# Recognition of Immunity Protein 8 by an Antibody Fv

The target was Immunity protein 8 from Listeria seeligeri: MKRLEVKDYYSADIADLEDFSPDDVNNFYFHLEFNINEVSDERSSIFSVVVATPYSLNQRKINVKTSKTKFLVVNQFDWNEIKNKIKRITEDCQCDYSNIEVLLDYFNWEYE

The starting Fv, numbered sequentially along its heavy (H:) and light (L:) chains, was: VH: QITLKESGPTLVKPTQTLTLTCTVSGFSLTKHDVHWIRQPPGKALEWLGVILAKNVARYNAAFMSRLTITKDNSKNQVVLTMNNMDPVDTATYYCARKDNETGLFAYWGQGTLVTVSS VL: DIQMTQSPSSLSASVGDRVTITCKASQDIFTLLAWYQQKPGKAPKLLIYDASKRLTGVPDRFSGSGYGTDFTFTISSLQPEDIATYFCQQSLEAKPTFGQGTKLEIK

Predicted structure:
Amino acid sequence: MKRLEVKDYYSADIADLEDFSPDDVNNFYFHLEFNINEVSDERSSIFSVVVATPYSLNQRKINVKTSKTKFLVVNQFDWNEIKNKIKRITEDCQCDYSNIEVLLDYFNWEYE
Amino acid sequence: QITLKESGPTLVKPTQTLTLTCTVSGFSLTKHDVHWIRQPPGKALEWLGVILAKNVARYNAAFMSRLTITKDNSKNQVVLTMNNMDPVDTATYYCARKDNETGLFAYWGQGTLVTVSS
Amino acid sequence: DIQMTQSPSSLSASVGDRVTITCKASQDIFTLLAWYQQKPGKAPKLLIYDASKRLTGVPDRFSGSGYGTDFTFTISSLQPEDIATYFCQQSLEAKPTFGQGTKLEIK
Repeated sequence: MKRLEVKDYYSADIADLEDFSPDDVNNFYFHLEFNINEVSDERSSIFSVVVATPYSLNQRKINVKTSKTKFLVVNQFDWNEIKNKIKRITEDCQCDYSNIEVLLDYFNWEYE
Repeated sequence: QITLKESGPTLVKPTQTLTLTCTVSGFSLTKHDVHWIRQPPGKALEWLGVILAKNVARYNAAFMSRLTITKDNSKNQVVLTMNNMDPVDTATYYCARKDNETGLFAYWGQGTLVTVSS
Repeated sequence: DIQMTQSPSSLSASVGDRVTITCKASQDIFTLLAWYQQKPGKAPKLLIYDASKRLTGVPDRFSGSGYGTDFTFTISSLQPEDIATYFCQQSLEAKPTFGQGTKLEIK
């Protein structure tokens, strides 16, 4: 079985994710893009999520269950934990590039 | 003080290539993304694309085939190149930066009107 | 893409009048809407984010409200310096989309 890998994280809202420290780790909301590709394959798809805390969702009255836009809900900002959650979701699908669209239950598909 | 300023030609003939330069000050292009947004006369603002701090460009799919955004971190310059200009591309072109806290465009250049006509 | 539709496209009002502009999204954007002011010959200026939150330094006469798909921008008492075009923008998705604008003039 071919495995999917996640890489090339980008945010339109945060220019340097590795060096970012929010004023309030419990209150943030940002757009995150990333590539998912099959290991040993050059094909890649761009996916996205909105990363938000429960507090920030409440402030904006967001209902993640009814939203067409996909959210990744985290309790506080921790960049390594955010990456680990995305990797775990991708690994748990047990899918490959031929059926990668099953990941649309969790992520938005931006473009190839 | 954060500033952005667009410069380049104000008149371009159909089929020609437009090149615009955004010169920034008060922040580093290695730490912040810069967006290009245009406004045709009397119409909505249109997002064209972004050059990320990591020197990766992202484009609006509608312009992707003829749009290139590059930068020179040491010169504080971001360059927009748009091929095969058409009269419908007549617009005021802005470069802009987001505010990190709100994620919205808080910093804009003055804009430059580019007219595309024979 | 999320389409943003403003109304009216233009508006004339007198100093001191209450002015109301609306913005409609093609899908639910919750509170994720911003309002910009663009004075003639100038770049847009951000006034309101998250539907109703004023930026620091924005006068109290400017306000926003709404949820879901229908949003309202209000100037409670129009001043001469408020002559501008006003735009909404959705911020739910990373790719920004804007309303076509409402041109505000003084009678």

Every structure and binding outcome described here was computed, and none was measured.

## Round 1: H:K54E

Computed against the starting design, H:K54E was neutral for binding. The lysine in CDR-H2 had only grazed target Y9 and Y10, and the glutamate brushed target A15, D16 and L17 just as lightly. Neither side chain was firmly engaged, which may explain why reversing the charge mattered so little. The starting design remained the parent sequence.

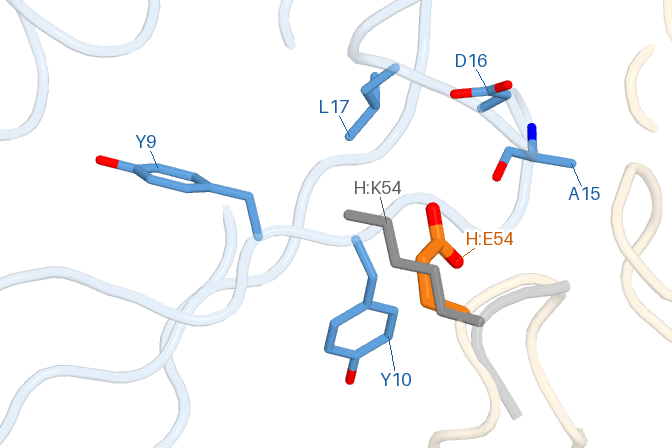
H:K54E, with the old side chain in gray, the new one in orange, and target Y9, Y10, A15, D16 and L17 in blue. Dashes in these pictures mark polar contacts in a single prediction; the description keeps to bonds found in a majority of the models.

## Round 2: H:L52Y

The binder was altered by H:L52Y, and its predicted grip on the target tightened. The leucine in CDR-H2 had rested against target Y10. Tyrosine kept that contact, extended the packing to target A12 and E33, and formed a hydrogen bond with E33, although H:R58 lost its own packing against Y10. The gain probably came from combining a broad aromatic surface with a hydroxyl able to donate to a carboxylate. This variant became the parent sequence.

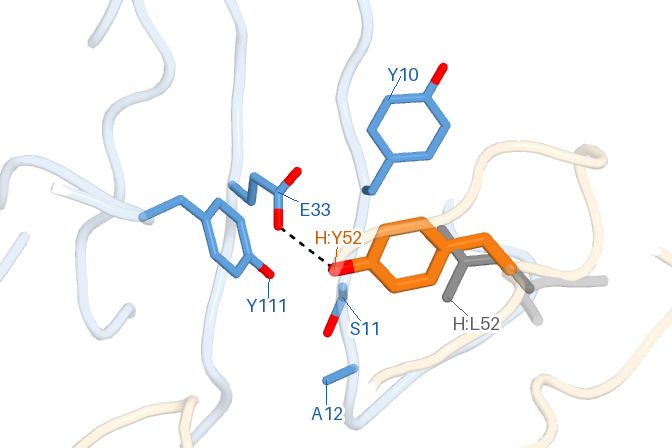
H:L52Y beside target Y10, S11, A12, E33 and Y111.

## Round 3: H:E101Y

The prediction for H:E101Y was that binding stayed about the same. The glutamate in CDR-H3 had lain close to target D23, bringing two negative charges together. Tyrosine removed that pairing but made only glancing contact with D23. The repulsion may have been weak to begin with, as is common between charges screened by water. The substitution was not kept.

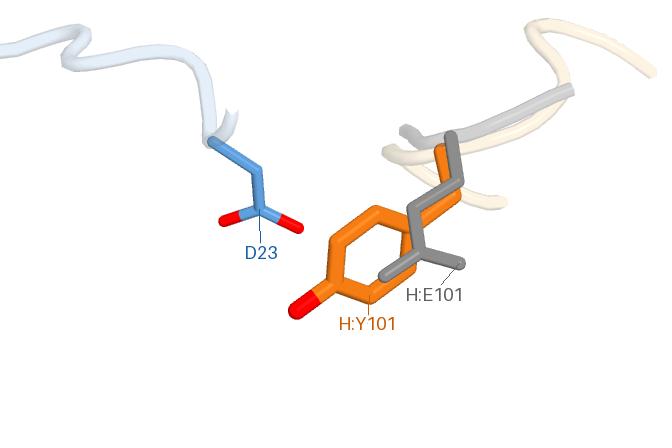
H:E101Y near target D23.

## Round 4: L:L32R

In this binder, L:L32R reduced modelled binding. The leucine in CDR-L1 had nestled against target Y29, R60 and I62. Arginine still reached all three, but it placed a positive charge next to that of R60. Two hydrogen bonds appeared elsewhere, a backbone bond between L:L92 and target Y29 and a bond between L:E93 and target T69. They apparently could not offset the cost of a like charge in a largely nonpolar contact, and leucine was retained.

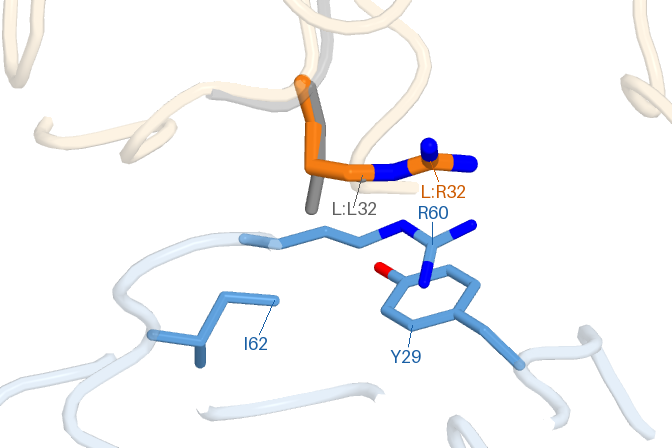
L:L32R among target Y29, R60 and I62.

## Round 5: L:E93D

Evaluation of L:E93D suggested essentially unchanged binding in the model. The glutamate in CDR-L3 had skimmed target H31 and T69, whereas the shorter aspartate formed a hydrogen bond with T69. Meanwhile, H:Y52 lost its packing against target A12. The two changes may have cancelled, or each may have been worth little. The parent sequence stood.

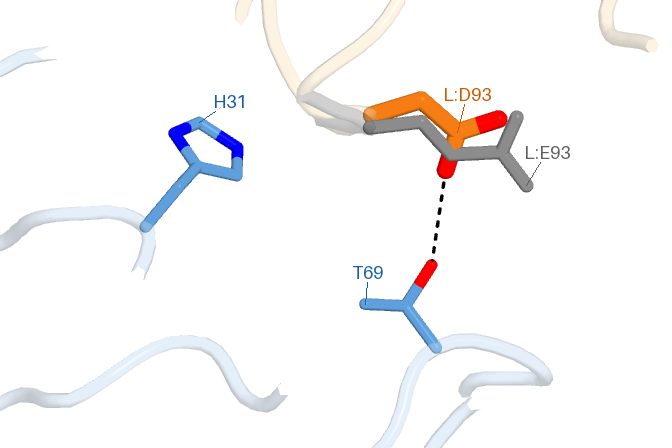
L:E93D with target H31 and T69.

## Round 6: H:N100F

Compared with the parent sequence, H:N100F left computed binding level. The asparagine in CDR-H3 had made marginal contact with target D13, while phenylalanine settled against target I14 and F20. An aromatic ring is a natural partner for such hydrophobic residues, so the contacts did not explain the absence of a gain. The substitution was set aside.

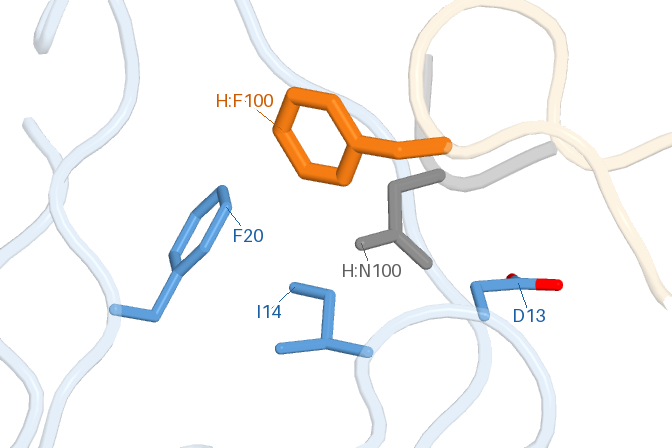
H:N100F alongside target D13, I14 and F20.

## Round 7: L:L92Y

With L:L92Y, the binder's predicted hold stayed much as it was. The leucine in CDR-L3 had made a backbone hydrogen bond with target H31 and leaned on target T69 and F71. Tyrosine preserved the H31 bond and the T69 packing, gave up F71, and added hydrogen bonds to target S67 and T69 and to the backbone of K68 and T69.

Elsewhere, H:K98 gained contact with target A12, but CDR-L1 lost three interactions with the target: L:F30 with K61, L:T31 with the R60 backbone, and L:L32 with I62. Gains in one loop seem to have been paid for in its neighbor, and the parent sequence was kept.

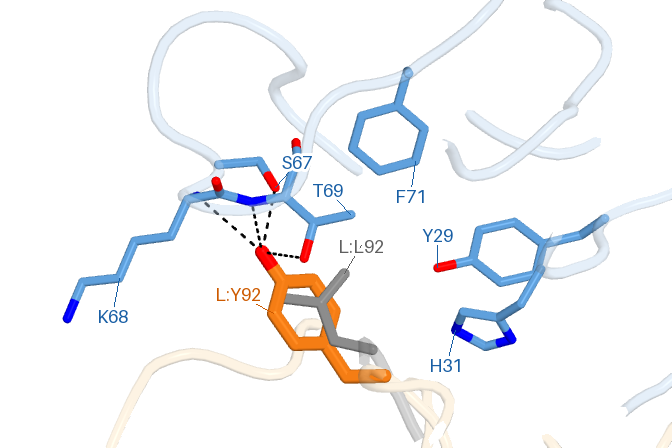
L:L92Y with target Y29, H31, S67, K68, T69 and F71.

## Round 8: H:K98G

H:K98G was predicted to leave binding roughly unchanged. The lysine in CDR-H3 had formed a salt bridge with target D13. Glycine made no lasting contact, and H:Y52 also slipped off target A12. The bridge may have contributed little overall, since charged groups must shed favorable interactions with water in order to pair. Lysine stayed in the parent sequence.

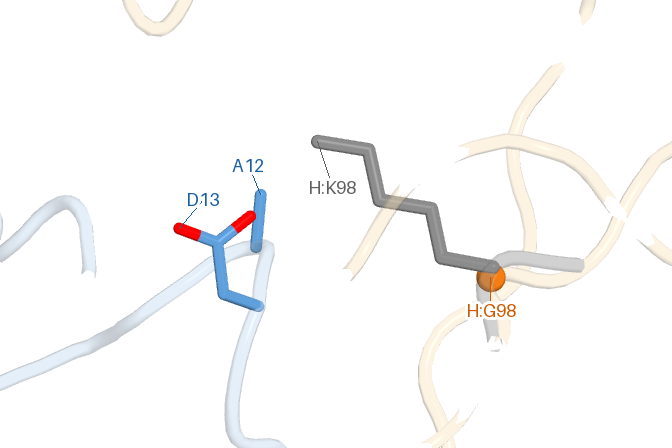
H:K98G near target A12 and D13.

## Round 9: H:Y52R

In this Fv, H:Y52R lowered predicted affinity. Arginine stayed against target Y10 and replaced the tyrosine's hydrogen bond to target E33 with a salt bridge, but it no longer packed against A12 or E33. Nearby in CDR-H2, H:K54 lost both its hydrogen bond to the target Y9 backbone and its contact with Y10. A complementary charge was apparently a poor exchange for a ring that filled the site and perhaps steadied the loop. Tyrosine was retained.

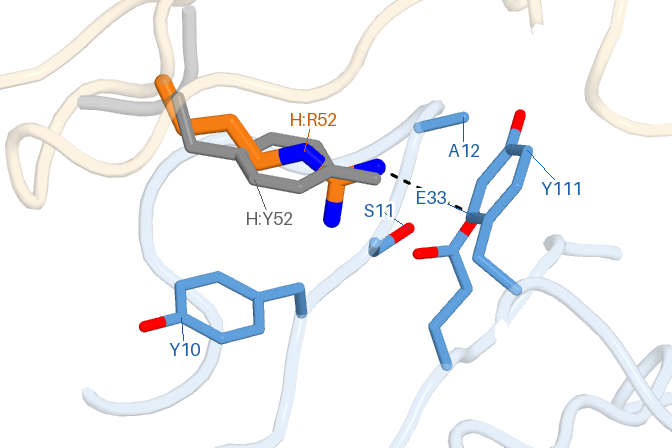
H:Y52R beside target Y10, S11, A12, E33 and Y111.

## Round 10: H:K54R

Modelling H:K54R pointed to similar binding. In the parent sequence, which by then carried H:Y52, this CDR-H2 lysine hydrogen-bonded to the backbone of target Y9 and lay along Y10. Arginine reproduced both interactions, although H:Y52 lost its contact with target A12. The two long, basic side chains appeared interchangeable here, and the substitution was not adopted.

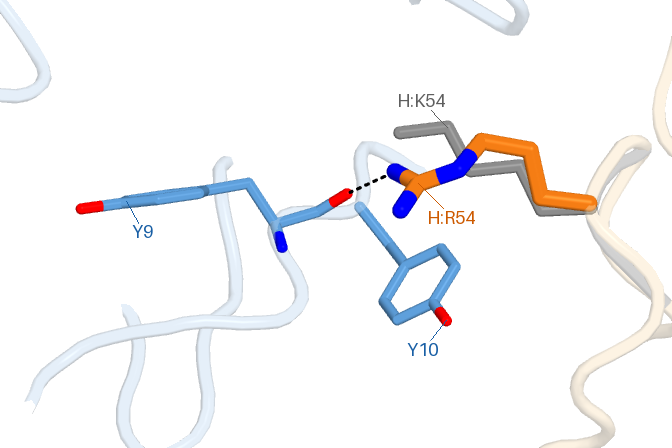
H:K54R next to target Y9 and Y10.

## Round 11: L:D50W

Set against the parent sequence, L:D50W was neutral for computed binding. The aspartate in CDR-L2 had both packed against target R60 and formed a salt bridge with it. Tryptophan gave up the charge pair and spread over target Q59 and R60. At the same time, L:F30 lost its packing against target K61, as did L:L32 against target Y29 and I62. The broad indole surface may have just compensated for these losses. Aspartate was kept.

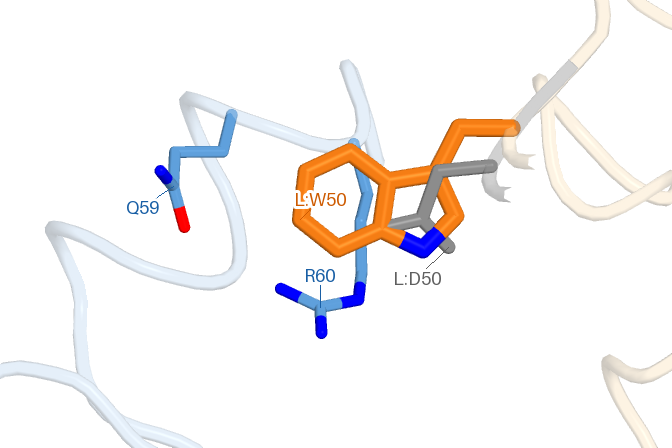
L:D50W with target Q59 and R60.

## Round 12: L:A94L

The binder received L:A94L, and its modelled grip held steady. The alanine in CDR-L3 had contacted target H31. Leucine reached further, touching target E33 and E110 as well, and H:R58 gained a hydrogen bond to target N35. Both of the leucine's new partners were acidic, so the extra nonpolar bulk may have found little hydrophobic surface to bury. The parent sequence was unchanged.

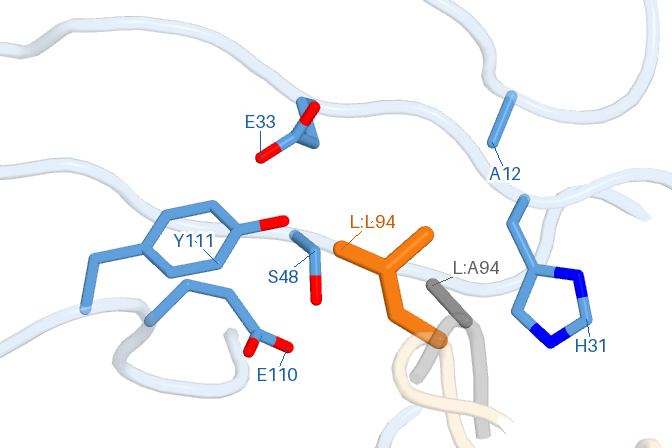
L:A94L among target A12, H31, E33, S48, E110 and Y111.

## Round 13: L:F30E

The prediction for L:F30E was much weaker binding. The phenylalanine in CDR-L1 had lain across target K61, I62, N63 and S67. With glutamate, the binder could not be placed reliably on the target, so no new contacts could be assigned. The ring probably served as an anchor that a smaller, strongly hydrated side chain could not replace, even with a lysine in the target patch. The substitution was rejected.

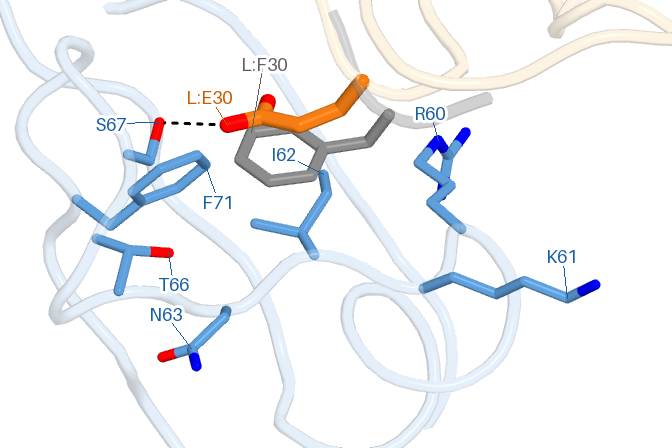
L:F30E with target R60, K61, I62, N63, T66, S67 and F71.

## Round 14: L:L32N

In this binder, L:L32N sharply reduced predicted binding. Asparagine formed a hydrogen bond with target R60 but gave up the packing that the CDR-L1 leucine had made against Y29, R60 and I62. L:D50 also ceased to pack against R60, while H:R58 gained a hydrogen bond to target N35. Arginine at this position had preserved the packing and cost less, which suggested that filling the site mattered most and that an uncharged, nonpolar side chain did it best. Leucine again remained.

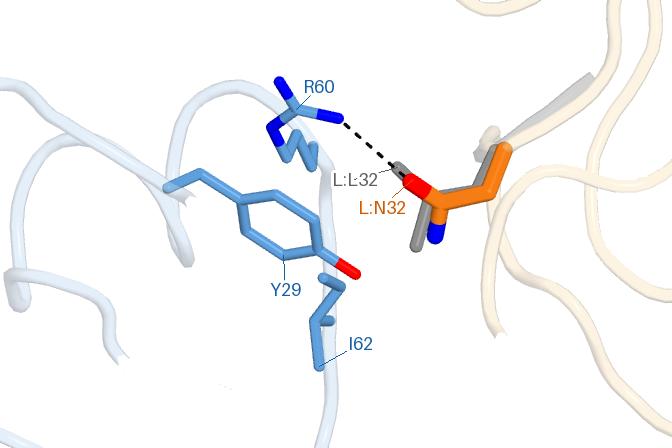
L:L32N among target Y29, R60 and I62.

## Round 15: H:Y59F

Assessment of H:Y59F indicated about the same computed affinity. The tyrosine in CDR-H2 had scarcely reached target Y111, and phenylalanine, lacking the hydroxyl, made no persistent contact. The position seemed too peripheral for this small change to matter, and the parent sequence was retained.

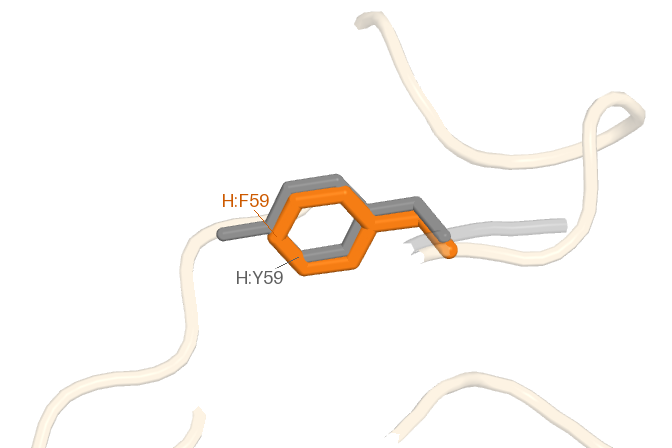
H:Y59F, with no target residue close enough to be drawn.

## Round 16: H:D33N

Computed against the parent sequence, H:D33N was favorable for binding. The aspartate in CDR-H1 had only brushed target S11, A12 and A15. Asparagine formed hydrogen bonds with the backbone of S11 and A12 and packed against A15. The two side chains are nearly the same size, but the amide can donate hydrogen bonds, which the carboxylate cannot. That ability probably helped, as may the removal of a negative charge beside a target loop containing D13 and D16. The substitution was kept.

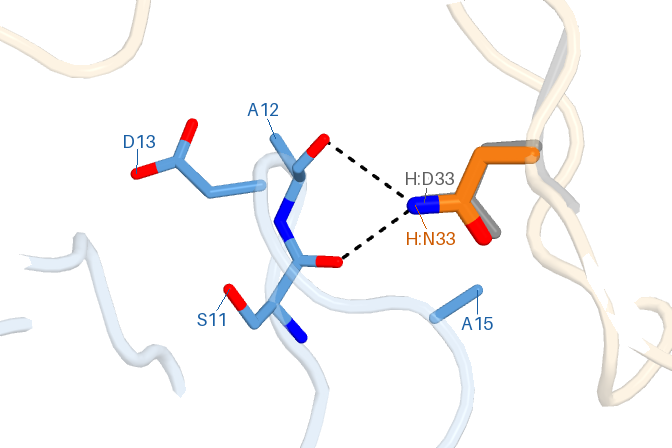
H:D33N beside target S11, A12, D13 and A15.

## The final design

The best design combined H:L52Y + H:D33N. It was predicted to bind far better than the starting Fv, and its interface was modelled with confidence.

Its sequence was: VH: QITLKESGPTLVKPTQTLTLTCTVSGFSLTKHNVHWIRQPPGKALEWLGVIYAKNVARYNAAFMSRLTITKDNSKNQVVLTMNNMDPVDTATYYCARKDNETGLFAYWGQGTLVTVSS VL: DIQMTQSPSSLSASVGDRVTITCKASQDIFTLLAWYQQKPGKAPKLLIYDASKRLTGVPDRFSGSGYGTDFTFTISSLQPEDIATYFCQQSLEAKPTFGQGTKLEIK

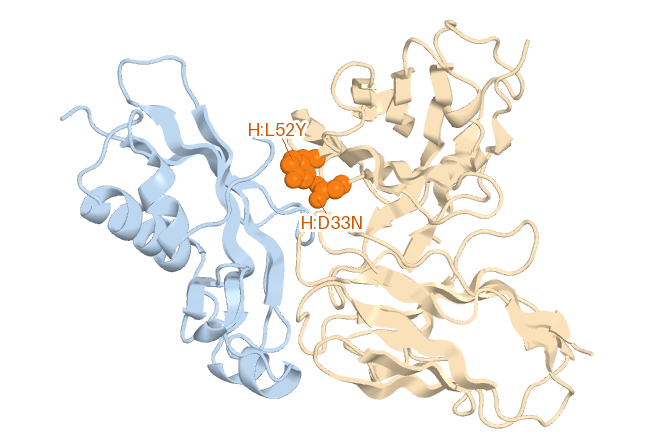
The whole final complex, with the target in pale blue, the binder in pale orange, and the side chains introduced by H:L52Y + H:D33N as orange spheres.

## What the target asked of a binder

On the light chain, the predictions favored nonpolar packing: an aromatic ring at L:F30 across target K61, I62, N63 and S67, and an aliphatic side chain at L:L32 against target Y29 and I62. Around them, L:T31 and the framework residue L:Y67 bonded to the target backbone at R60 and K61, L:D50 paired with R60, and L:S91 and L:L92 made backbone hydrogen bonds with target H31.

On the heavy chain, they favored neutral side chains that could both pack and form hydrogen bonds. H:Y52 supplied a ring and a hydroxyl for target Y10, A12 and E33, while H:N33 offered an amide to the backbone of target S11 and A12. Salt bridges joined H:K31 to target D16 and D19, H:R58 to E33, and H:K98 to D13, although the last appeared dispensable and the others were not tested.

The predictions argued against an acid at L:F30, a basic or small polar residue at L:L32, and trading the ring of H:Y52 for a positive charge. Extra contacts from larger side chains at H:N100, L:D50, L:L92 and L:A94 brought no clear benefit. The favored binder preserved its hydrophobic CDR-L1 contacts and met the target's Y10 to A15 segment and E33 with well-fitted, uncharged hydrogen-bond donors.